# Side-chain changes in an antibody Fv against a MepB family protein

The site on this bacterial MepB family protein poses a mixed chemical problem. It consists largely of loops, where hydrophobic side chains sit beside charged ones and exposed backbone, so a binder must cover nonpolar surface without stranding polar groups. All structures and binding outcomes here come from computation, and none is measured.

Target: MIAIPNFLYKTNELVFNKLGLEIKSISLEKESADYNPCQLLLNEKKALFRTAKITPTKTGQFVTLWKRIPKGPIAPFAIEDNFDLVIINTETENHFGQFVFPKSILIEKGIFSTALKEGKRAIRVYPPWDKTTSKQAQQTQQWQLKYFMVIPFEKDVASQLYF

Starting Fv: VH: EVQLVQSGAEVKKPGSSVKVSCKASGGSLRKYLISWVRQAPGQGLEWMGGIILLLDTTNYAQKFQGRVTITADESTSTAYMELSSLRSEDTAVYYCARFALGAYASKEDGPSWGQGTLVTVSS VL: NFMLTQPHSVSESPGKTVTISCTRSSGSIGNDWVYWYQQRPGSAPTTVIYRNSNRPSGVPDRFSGSIDSSSNSASLTISGLKTEDEADYYCQSGGDNIVELVFGGGTKLTVL

A model of the two together, with the target as the first chain:
């Protein structure tokens, strides 16, 4: 029996349990607690979990996505890091939803580092309820929404993201 | 310690095609970027394209788009570059290079280079 | 896309120090890792610097790489020059996608 942090109760009930995904282990990350950073083993899948935050002056929601090199600086996650997906919860007063990004898209979009390119230590996500106006934000929202589901979800959509 | 061994030199006529191979002895291609780079006589290094098998991703330099095809066979640890519609200006040494994909945890000290394959295009 | 510009040639005497520049035309030099290659006549390139400043095993410590954000450039510095250092040197950066490489035009180093 694993003790589930308060910030995961809603997601475990409304998403994981309904999809038959059992949390086999949870590892809380020590830094950036405002974004609820943890690592999950969901059945056989290794996931990074974050909660994104609304910020006062910009469209979309901000989330840190970095690791601490032991006794060193923060760094982006990288292709060699042993994770299958990144789960980013998004919530407003009236909306609740989730991005489920496979590692492959985050590498393709330059968020995870490779030998040729350093990734990013933080990103902005654009749920469907955030109106983007700049061309860059619109292009980002367009590809991100392929990995998004509202909660409560359509089972076919969620199955494509998790399975 | 991984050696990249390329196929031998070729002489080709204009309008024909060439397929150069690059075998990674004692190694895998899957977790690597395989790049193809050519060098015309007296000139610098020119990137042609590359492939990452792990990500099912292949891209080509715009100059070669439509004429170059890069493939790889994981079971034989061999990458291939095929250049079609050859012209005299395609006379060059063709190199493959293998980059480990890891950014931070990689033990490899930069890319390995193949020995080069001379392709001569003449009538 | 961007370009990497190197001097066409540099020369210096044995025992002295030379610096070869690699200037990026657009976007920050820090956006992509920089590699340096040595190529002797008739030979394949070999790596002398990877990921900006790291030296492969077997490369002498008189080879060093650095990044200067103010000039938007990378540099290869070779101290204690030896006649065997005479070669062509290329910088290379990652490009606009995860596969693309961008090469500098190359620098011929002559050791007089």
């Amino acid at each position: 029996m694993i003790a589930i942090p308060n910030f995961l109760y809603k997601t475990n009930e409304l998403v994981f349990n309904k999809l038959g995904l059992e949390i086999k282990s949870i590892s809380l990350e020590k830094e950036s607690a405002d974004y609820n950073p943890c690592q999950l083993l969901l059945n056989e899948k290794k996931a990074l979990f974050r909660t994104a935050k609304i910020t006062p002056t910009k469209t979309g929601q901000f989330v840190t996505l970095w690791k601490r090199i032991p006794k060193g600086p923060i760094a982006p996650f990288a292709i060699e890091d042993n994770f299958d997906l990144v789960i980013i919860n998004t919530e407003t007063e009236n909306h609740f939803g989730q991005f489920v990004f496979p590692k492959s898209i985050l590498i393709e979009k330059g968020i995870f580092s490779t030998a040729l390119k350093e990734g990013k230590r933080a990103i902005r996500v654009y749920p469907p309820w955030d109106k983007t106006t700049s061309k860059q934000a619109q292009q980002t929202q367009q590809w991100q929404l392929k990995y998004f589901m509202v909660i409560p979800f359509e089972k076919d959509v969620a199955s494509q993201l998790y399975f | 310690e991984v050696q990249l061994v390329q196929s031998g030199a070729e002489v080709k006529k204009p309008g024909s095609s060439v397929k150069v191979s690059c075998k990674a002895s004692g190694g895998s291609l899957r977790k690597y970027l395989i790049s193809w780079v050519r060098q015309a006589p007296g000139q610098g290094l020119e990137w042609m394209g590359g492939i990452i098998l792990l990500l099912d991703t292949t891209n080509y330099a715009q100059k070669f788009q439509g004429r170059v095809t890069i493939t790889a066979d994981e079971s034989t640890s061999t990458a291939y570059m095929e250049l079609s519609s050859l012209r005299s200006e395609d006379t060059a040494v063709y190199y493959c290079a293998r980059f480990a994909l890891g950014a931070y945890a990689s033990k490899e000290d930069g890319p390995s280079w193949g020995q080069g394959t001379l392709v001569t295009v003449s009538s | 896309n961007f370009m990497l510009t190197q001097p066409h040639s540099v020369s210096e005497s044995p025992g002295k120090t030379v610096t070869i520049s690699c200037t990026r035309s657009s976007g920050s030099i820090g956006n992509d890792w920089v590699y340096w290659y040595q190529q002797r006549p008739g030979s394949a390139p070999t790596t002398v610097i990877y990921r900006n400043s790291n030296r492969p095993s077997g490369v002498p410590d008189r080879f060093s790489g650095s990044i200067d954000s103010s000039s938007n450039s990378a540099s290869l510095t070779i101290s204690g020059l030896k006649t065997e250092d005479e070669a062509d040197y290329y910088c290379q950066s990652g490009g606009d996608n995860i596969v693309e490489l961008v090469f500098g035009g190359g620098t011929k180093l002559t050791v007089l």

Numbering is sequential along each chain. Binder residues are marked heavy or light, and all others belong to the target. Each step changes the parent, the best design so far.

## Step 1: heavy F99W

Heavy F99, in CDR-H3, rests against target L116. With tryptophan in its place, predicted binding appears greatly diminished. The variant has no reliable pose, but the larger ring may not fit beside L116.

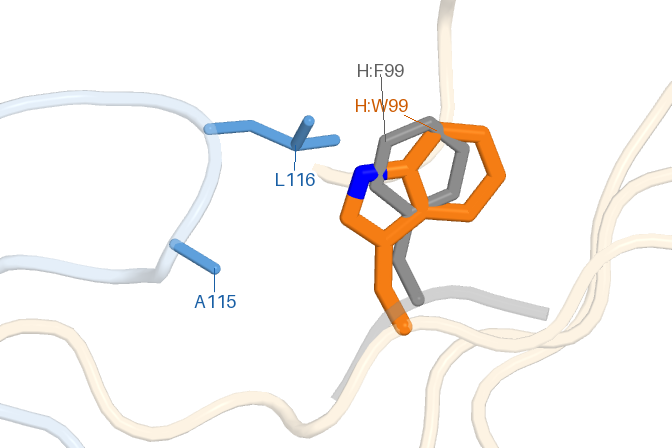
Heavy F99W near target A115 and L116, with the old side chain gray, the new one orange and target residues blue. These views use one predicted model apiece and draw its polar contacts as dashes; the text goes by what most predictions agree on, which may be fewer bonds.

## Step 2: heavy G102H and Y104S, light Y35V and I98M

In CDR-H3, heavy G102 skims I79, E80 and A115, while heavy Y104 contacts A75, A78 and S113 and hydrogen-bonds to E80 and S113. Light Y35 bonds to the A115 backbone, and light I98 meets I107 and E108. The modelled grip of the combined variant loosens sharply. No dependable pose emerges. Losing both tyrosines is a plausible cause, though no change is isolated.

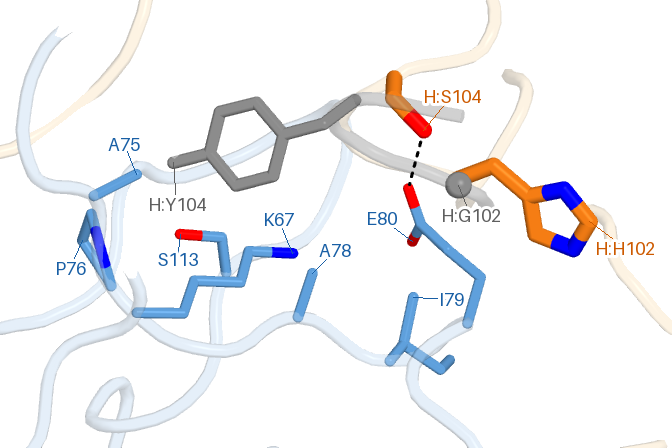
Heavy Y104S and G102H, with target residues including A75, A78, E80 and S113.

## Step 3: light D32N

Light D32, in CDR-L1, forms a salt bridge with K117. Against the parent, light D32N is predicted to give a better binder, and it is carried forward. The asparagine only grazes L116 and K117. Elsewhere, heavy G102 gains a backbone hydrogen bond to E80, heavy L33 reaches A115 and heavy L55 reaches I79, while heavy L101 and A103 lose some contacts. This resettling may outweigh the lost salt bridge.

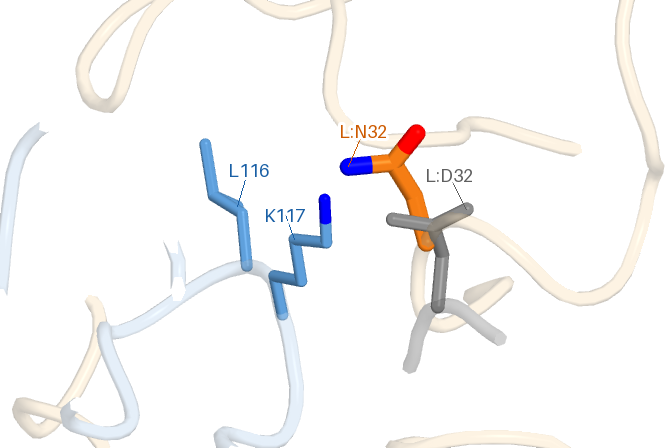
Light D32N beside target L116 and K117.

## Step 4: light G94M

Light G94, in CDR-L3, lies just within reach of L116 and is changed to methionine. The computed outcome for binding is a steep decline. No pose is trustworthy, but the position probably needs glycine's small size or backbone freedom.

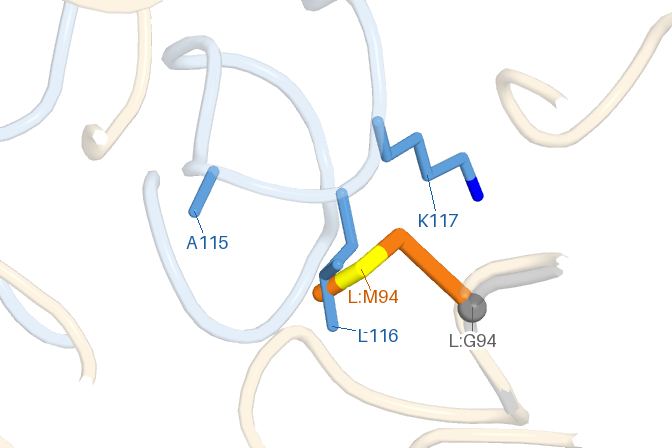
Light G94M laid onto the parent's pose, near target A115, L116 and K117.

## Step 5: heavy Y104F

In the current parent, heavy Y104 lies against I69 and A75. Heavy Y104F has essentially no effect on predicted binding, and the parent stays. The phenylalanine contacts E80 and makes a backbone hydrogen bond to it, suggesting that the ring can serve without its hydroxyl.

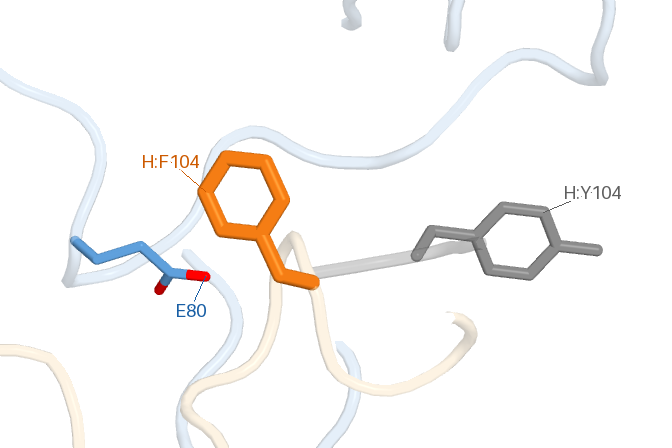
Heavy Y104F near target E80, with the parent laid onto the new pose.

## Step 6: heavy L33I, I52R, L101I and A103F

Heavy L33, in CDR-H1, contacts A115 and L116. Heavy I52 brushes I79, heavy L101 leans on it, and heavy A103 makes a backbone hydrogen bond to E80. In the presence of all four changes, modelled binding appears much diminished. The Fv adopts a different pose, with heavy R52 pairing with D34, heavy I33 on P56 and heavy F103 on E91 to E93. The original fit is probably disrupted, but the responsible change is unknown.

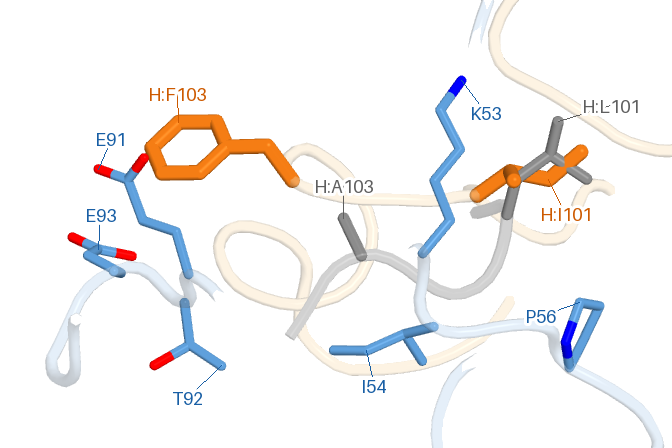
Heavy A103F and L101I near target K53, P56 and E91 to E93, with the parent laid onto the new pose.

## Step 7: light W33N

Light W33, in CDR-L1, spans A115 to E118 and shares a backbone hydrogen bond with L116. The predicted grip of the light W33N variant loosens greatly. Asparagine keeps that bond but touches only L116, which suggests that the indole's broad coverage is what matters.

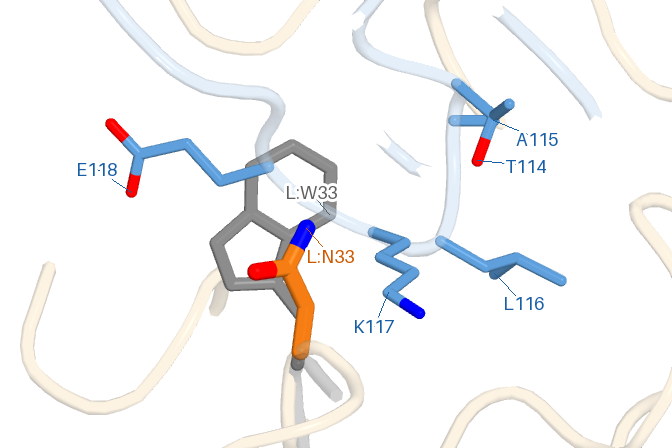
Light W33N against target T114 to E118.

## Step 8: light E100W

Light E100, in CDR-L3, has only marginal contact with L116. Against the parent, light E100W is predicted to give a poorer binder. Tryptophan remains just as peripheral, so the contacts do not explain the loss.

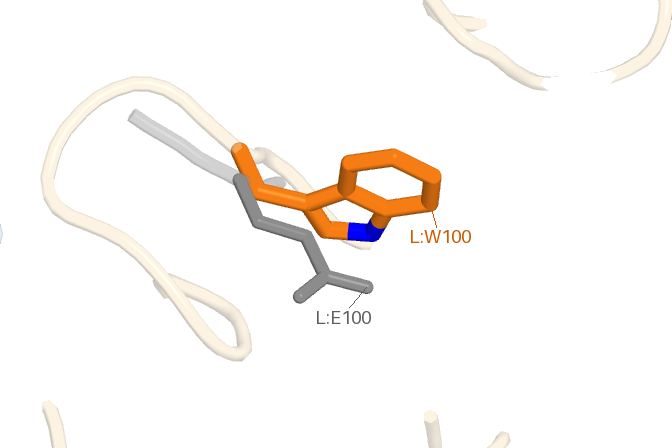
Light E100W, with no target residue close enough to be drawn.

## Step 9: heavy A103Y

Heavy A103, which touches E80 and makes a backbone hydrogen bond to it, is changed to tyrosine. The computed outcome for binding is no appreciable change, and alanine stays. The tyrosine lies on E118 instead, apparently an even exchange.

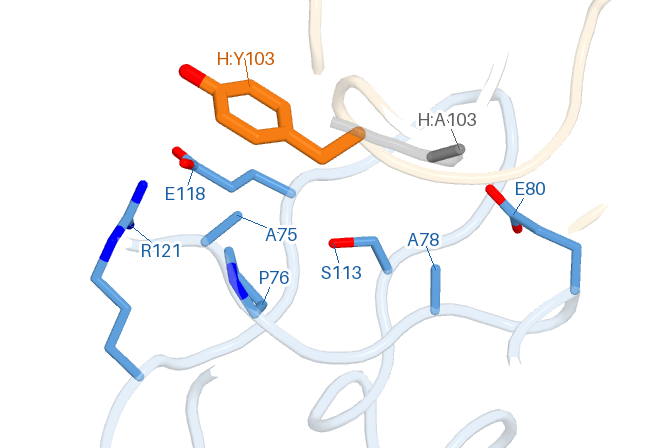
Heavy A103Y among target residues including E80, S113, E118 and R121.

## Step 10: heavy A103P

Proline replaces the same alanine beside E80. Heavy A103P has little effect on expected binding and is not kept. Proline, which lacks an amide hydrogen, loses the E80 bond and only skims E80 and S113. Heavy L101 regains a backbone bond with A115, which may compensate.

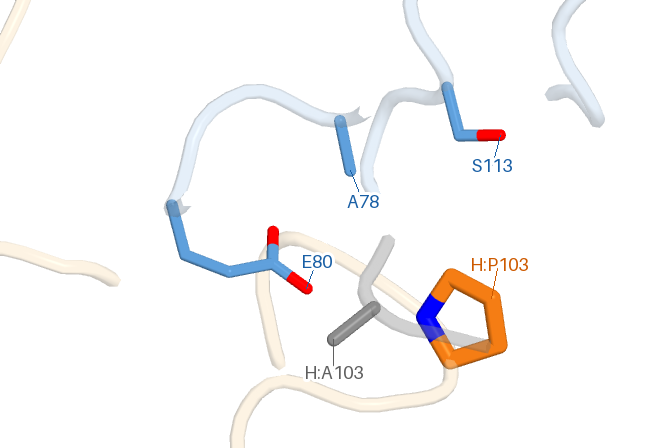
Heavy A103P near target A78, E80 and S113.

## Step 11: heavy L101H and G102S, light R51L and I98S

Heavy L101 contacts I79, and heavy G102 has a backbone bond to E80. Light R51, in CDR-L2, grazes A115, while light I98 meets I107 and T114. With these four changes, predicted binding appears enhanced, and all are carried forward.

Heavy S102 adds hydrogen bonds to E80 and the S113 backbone and nestles against S113 and T114. Heavy H101 contacts E80, whereas light L51 and S98 hardly reach the target. The serine's small hydroxyl seems well suited to this polar spot, although this step cannot assign credit.

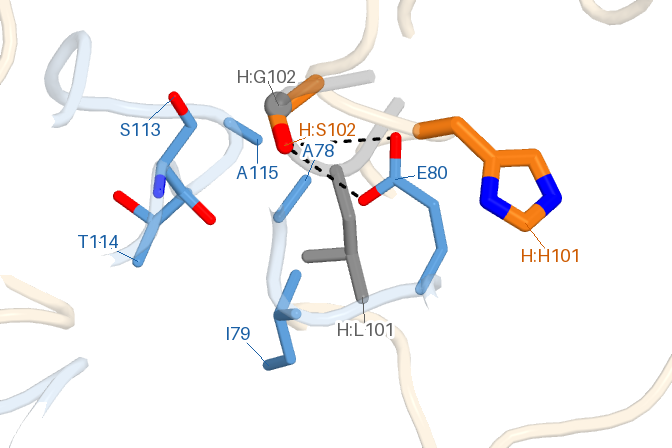
Heavy G102S and L101H near target A78 to E80 and S113 to A115.

## Step 12: heavy L55I

Heavy L55, in CDR-H2, touches I79 and the helix residues S104 and I107. The modelled grip of the heavy L55I variant tightens, making it the parent. Isoleucine keeps only the helix contacts. Its branching may fit there better, but no added contact accounts for the gain.

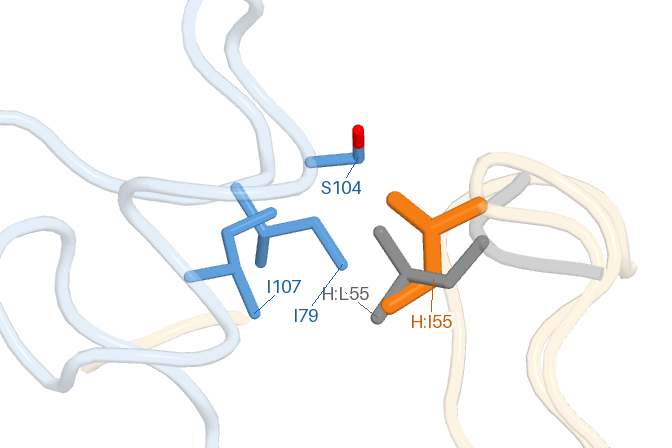
Heavy L55I with target I79, S104 and I107.

## Step 13: light N32M

Light N32 sits at the fringe of L116 and K117. Against the parent, light N32M is predicted to bind more weakly. Methionine lies along K117, while heavy F99 loses contact with L116. Both aspartate and methionine engage K117 and trail asparagine, so reaching for that lysine from here may disturb the neighbouring fit.

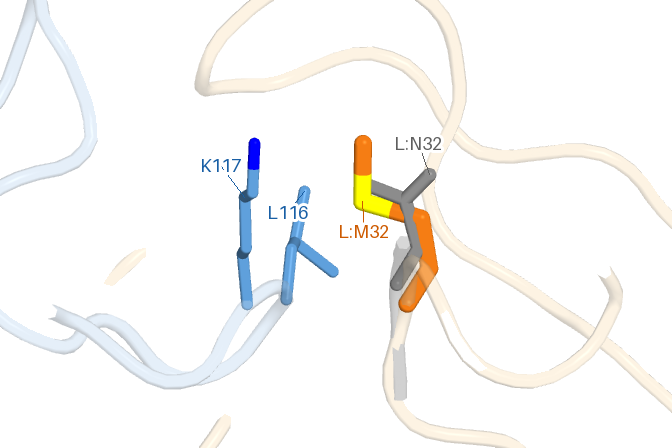
Light N32M beside target L116 and K117.

## Step 14: light W33D

Light W33, covering A115 to E118 and bonding to the T114 and L116 backbones, is changed to aspartate. The computed outcome for binding is a large decline. No reliable pose results. As with asparagine, a short polar side chain probably cannot replace the indole's surface.

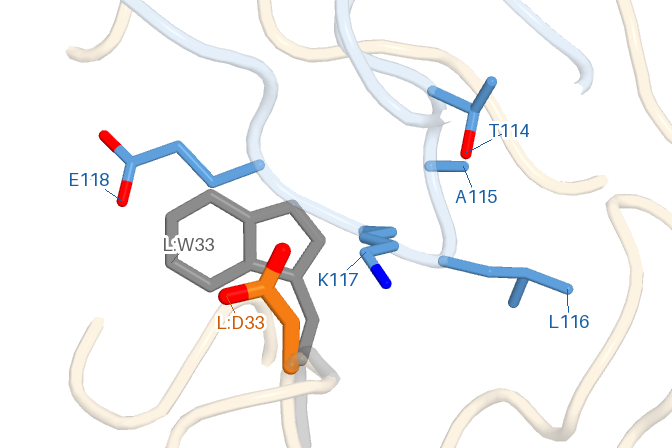
Light W33D laid onto the parent's pose, against target T114 to E118.

## Step 15: heavy L33W and A105H, light W33V and L51M

Heavy L33 contacts L116, heavy A105 contacts E80, light W33 covers A115 to E118, and light L51 brushes A115. Together, the four changes greatly weaken predicted binding. Heavy W33 still meets L116, and heavy H105 gains hydrogen bonds to K67 and D81. However, light V33 misses K117 and E118, light M51 makes no lasting contact, and heavy F99 leaves A115 and L116. Losing the light-chain indole probably contributes, given steps 7 and 14.

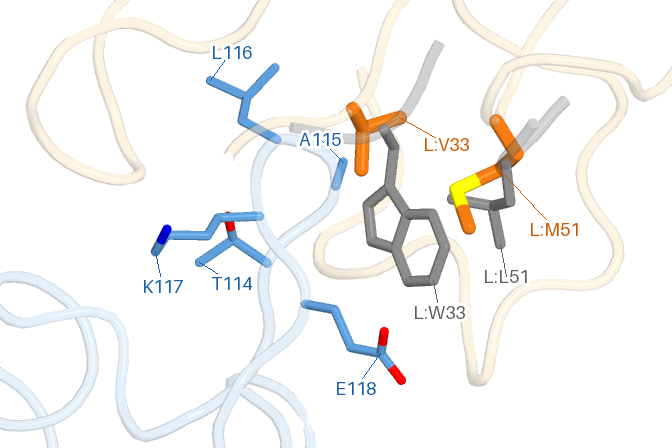
Light W33V and L51M near target T114 to E118.

## Step 16: heavy H101R

Heavy H101 rests on E80. In the presence of heavy H101R, modelled binding appears enhanced, and the variant becomes the parent. Arginine keeps the E80 contact and adds a backbone hydrogen bond with A115. Nearby, heavy A105 gains a backbone bond to E80 as heavy S102 loses one. A positive charge beside the glutamate may help, although no salt bridge is seen.

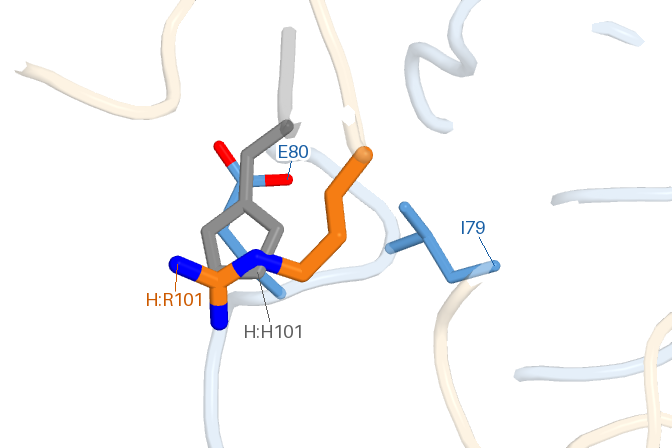
Heavy H101R beside target I79 and E80.

## Step 17: heavy S102G

Heavy S102 hydrogen-bonds to E80 and fits against S113 and T114. The predicted grip of the heavy S102G variant loosens, so serine stays. Glycine offers only a backbone bond to E80, and the bonds from heavy R101 to A115 and light N31 to K117 disappear. This isolated reversal suggests that serine both engages the target and steadies its neighbours.

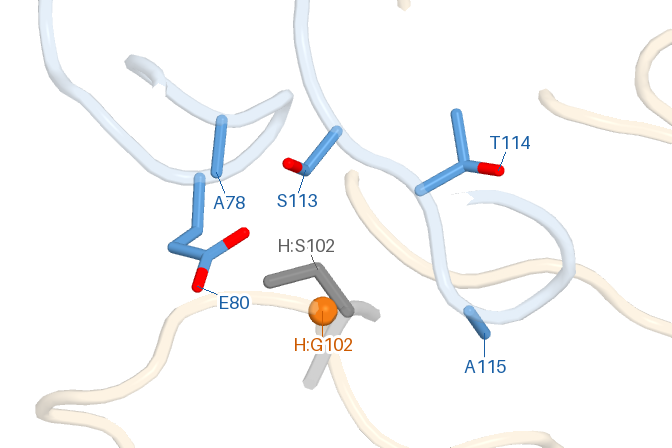
Heavy S102G near target A78, E80 and S113 to A115.

## The resulting design

The best design is the step 16 variant, which is predicted to bind far better than the start. It carries heavy L55I, L101R and G102S with light D32N, R51L and I98S, and its interface is modelled with confidence.

Final Fv: VH: EVQLVQSGAEVKKPGSSVKVSCKASGGSLRKYLISWVRQAPGQGLEWMGGIILLIDTTNYAQKFQGRVTITADESTSTAYMELSSLRSEDTAVYYCARFARSAYASKEDGPSWGQGTLVTVSS VL: NFMLTQPHSVSESPGKTVTISCTRSSGSIGNNWVYWYQQRPGSAPTTVIYLNSNRPSGVPDRFSGSIDSSSNSASLTISGLKTEDEADYYCQSGGDNSVELVFGGGTKLTVL

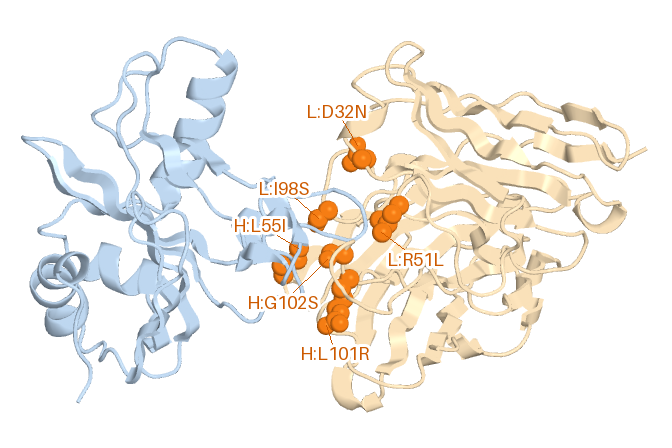
The whole final complex, with the target pale blue, the binder pale orange and side chains that differ from the start as orange spheres.

## What this target wants from a binder

The predictions favor broad coverage of the target loop from A115 to E118. Light W33 supplies the large aromatic surface, while heavy L33, heavy F99 and light L101 gather around L116, and light Y35 bonds to the A115 backbone. Around E80, they favor a small hydrogen-bonding serine at heavy 102 and arginine over histidine at heavy 101. Isoleucine is preferred to leucine at heavy 55, against the helix, and neutral asparagine does best at light 32. Heavy 103 tolerates tyrosine or proline, and heavy 104 accepts phenylalanine.

The predictions disfavor small polar replacements for light W33 and added bulk at heavy 99, light 94 or light 100. They also caution against valuing a contact in isolation, since a salt bridge or extra packing on K117 can accompany a poorer overall fit.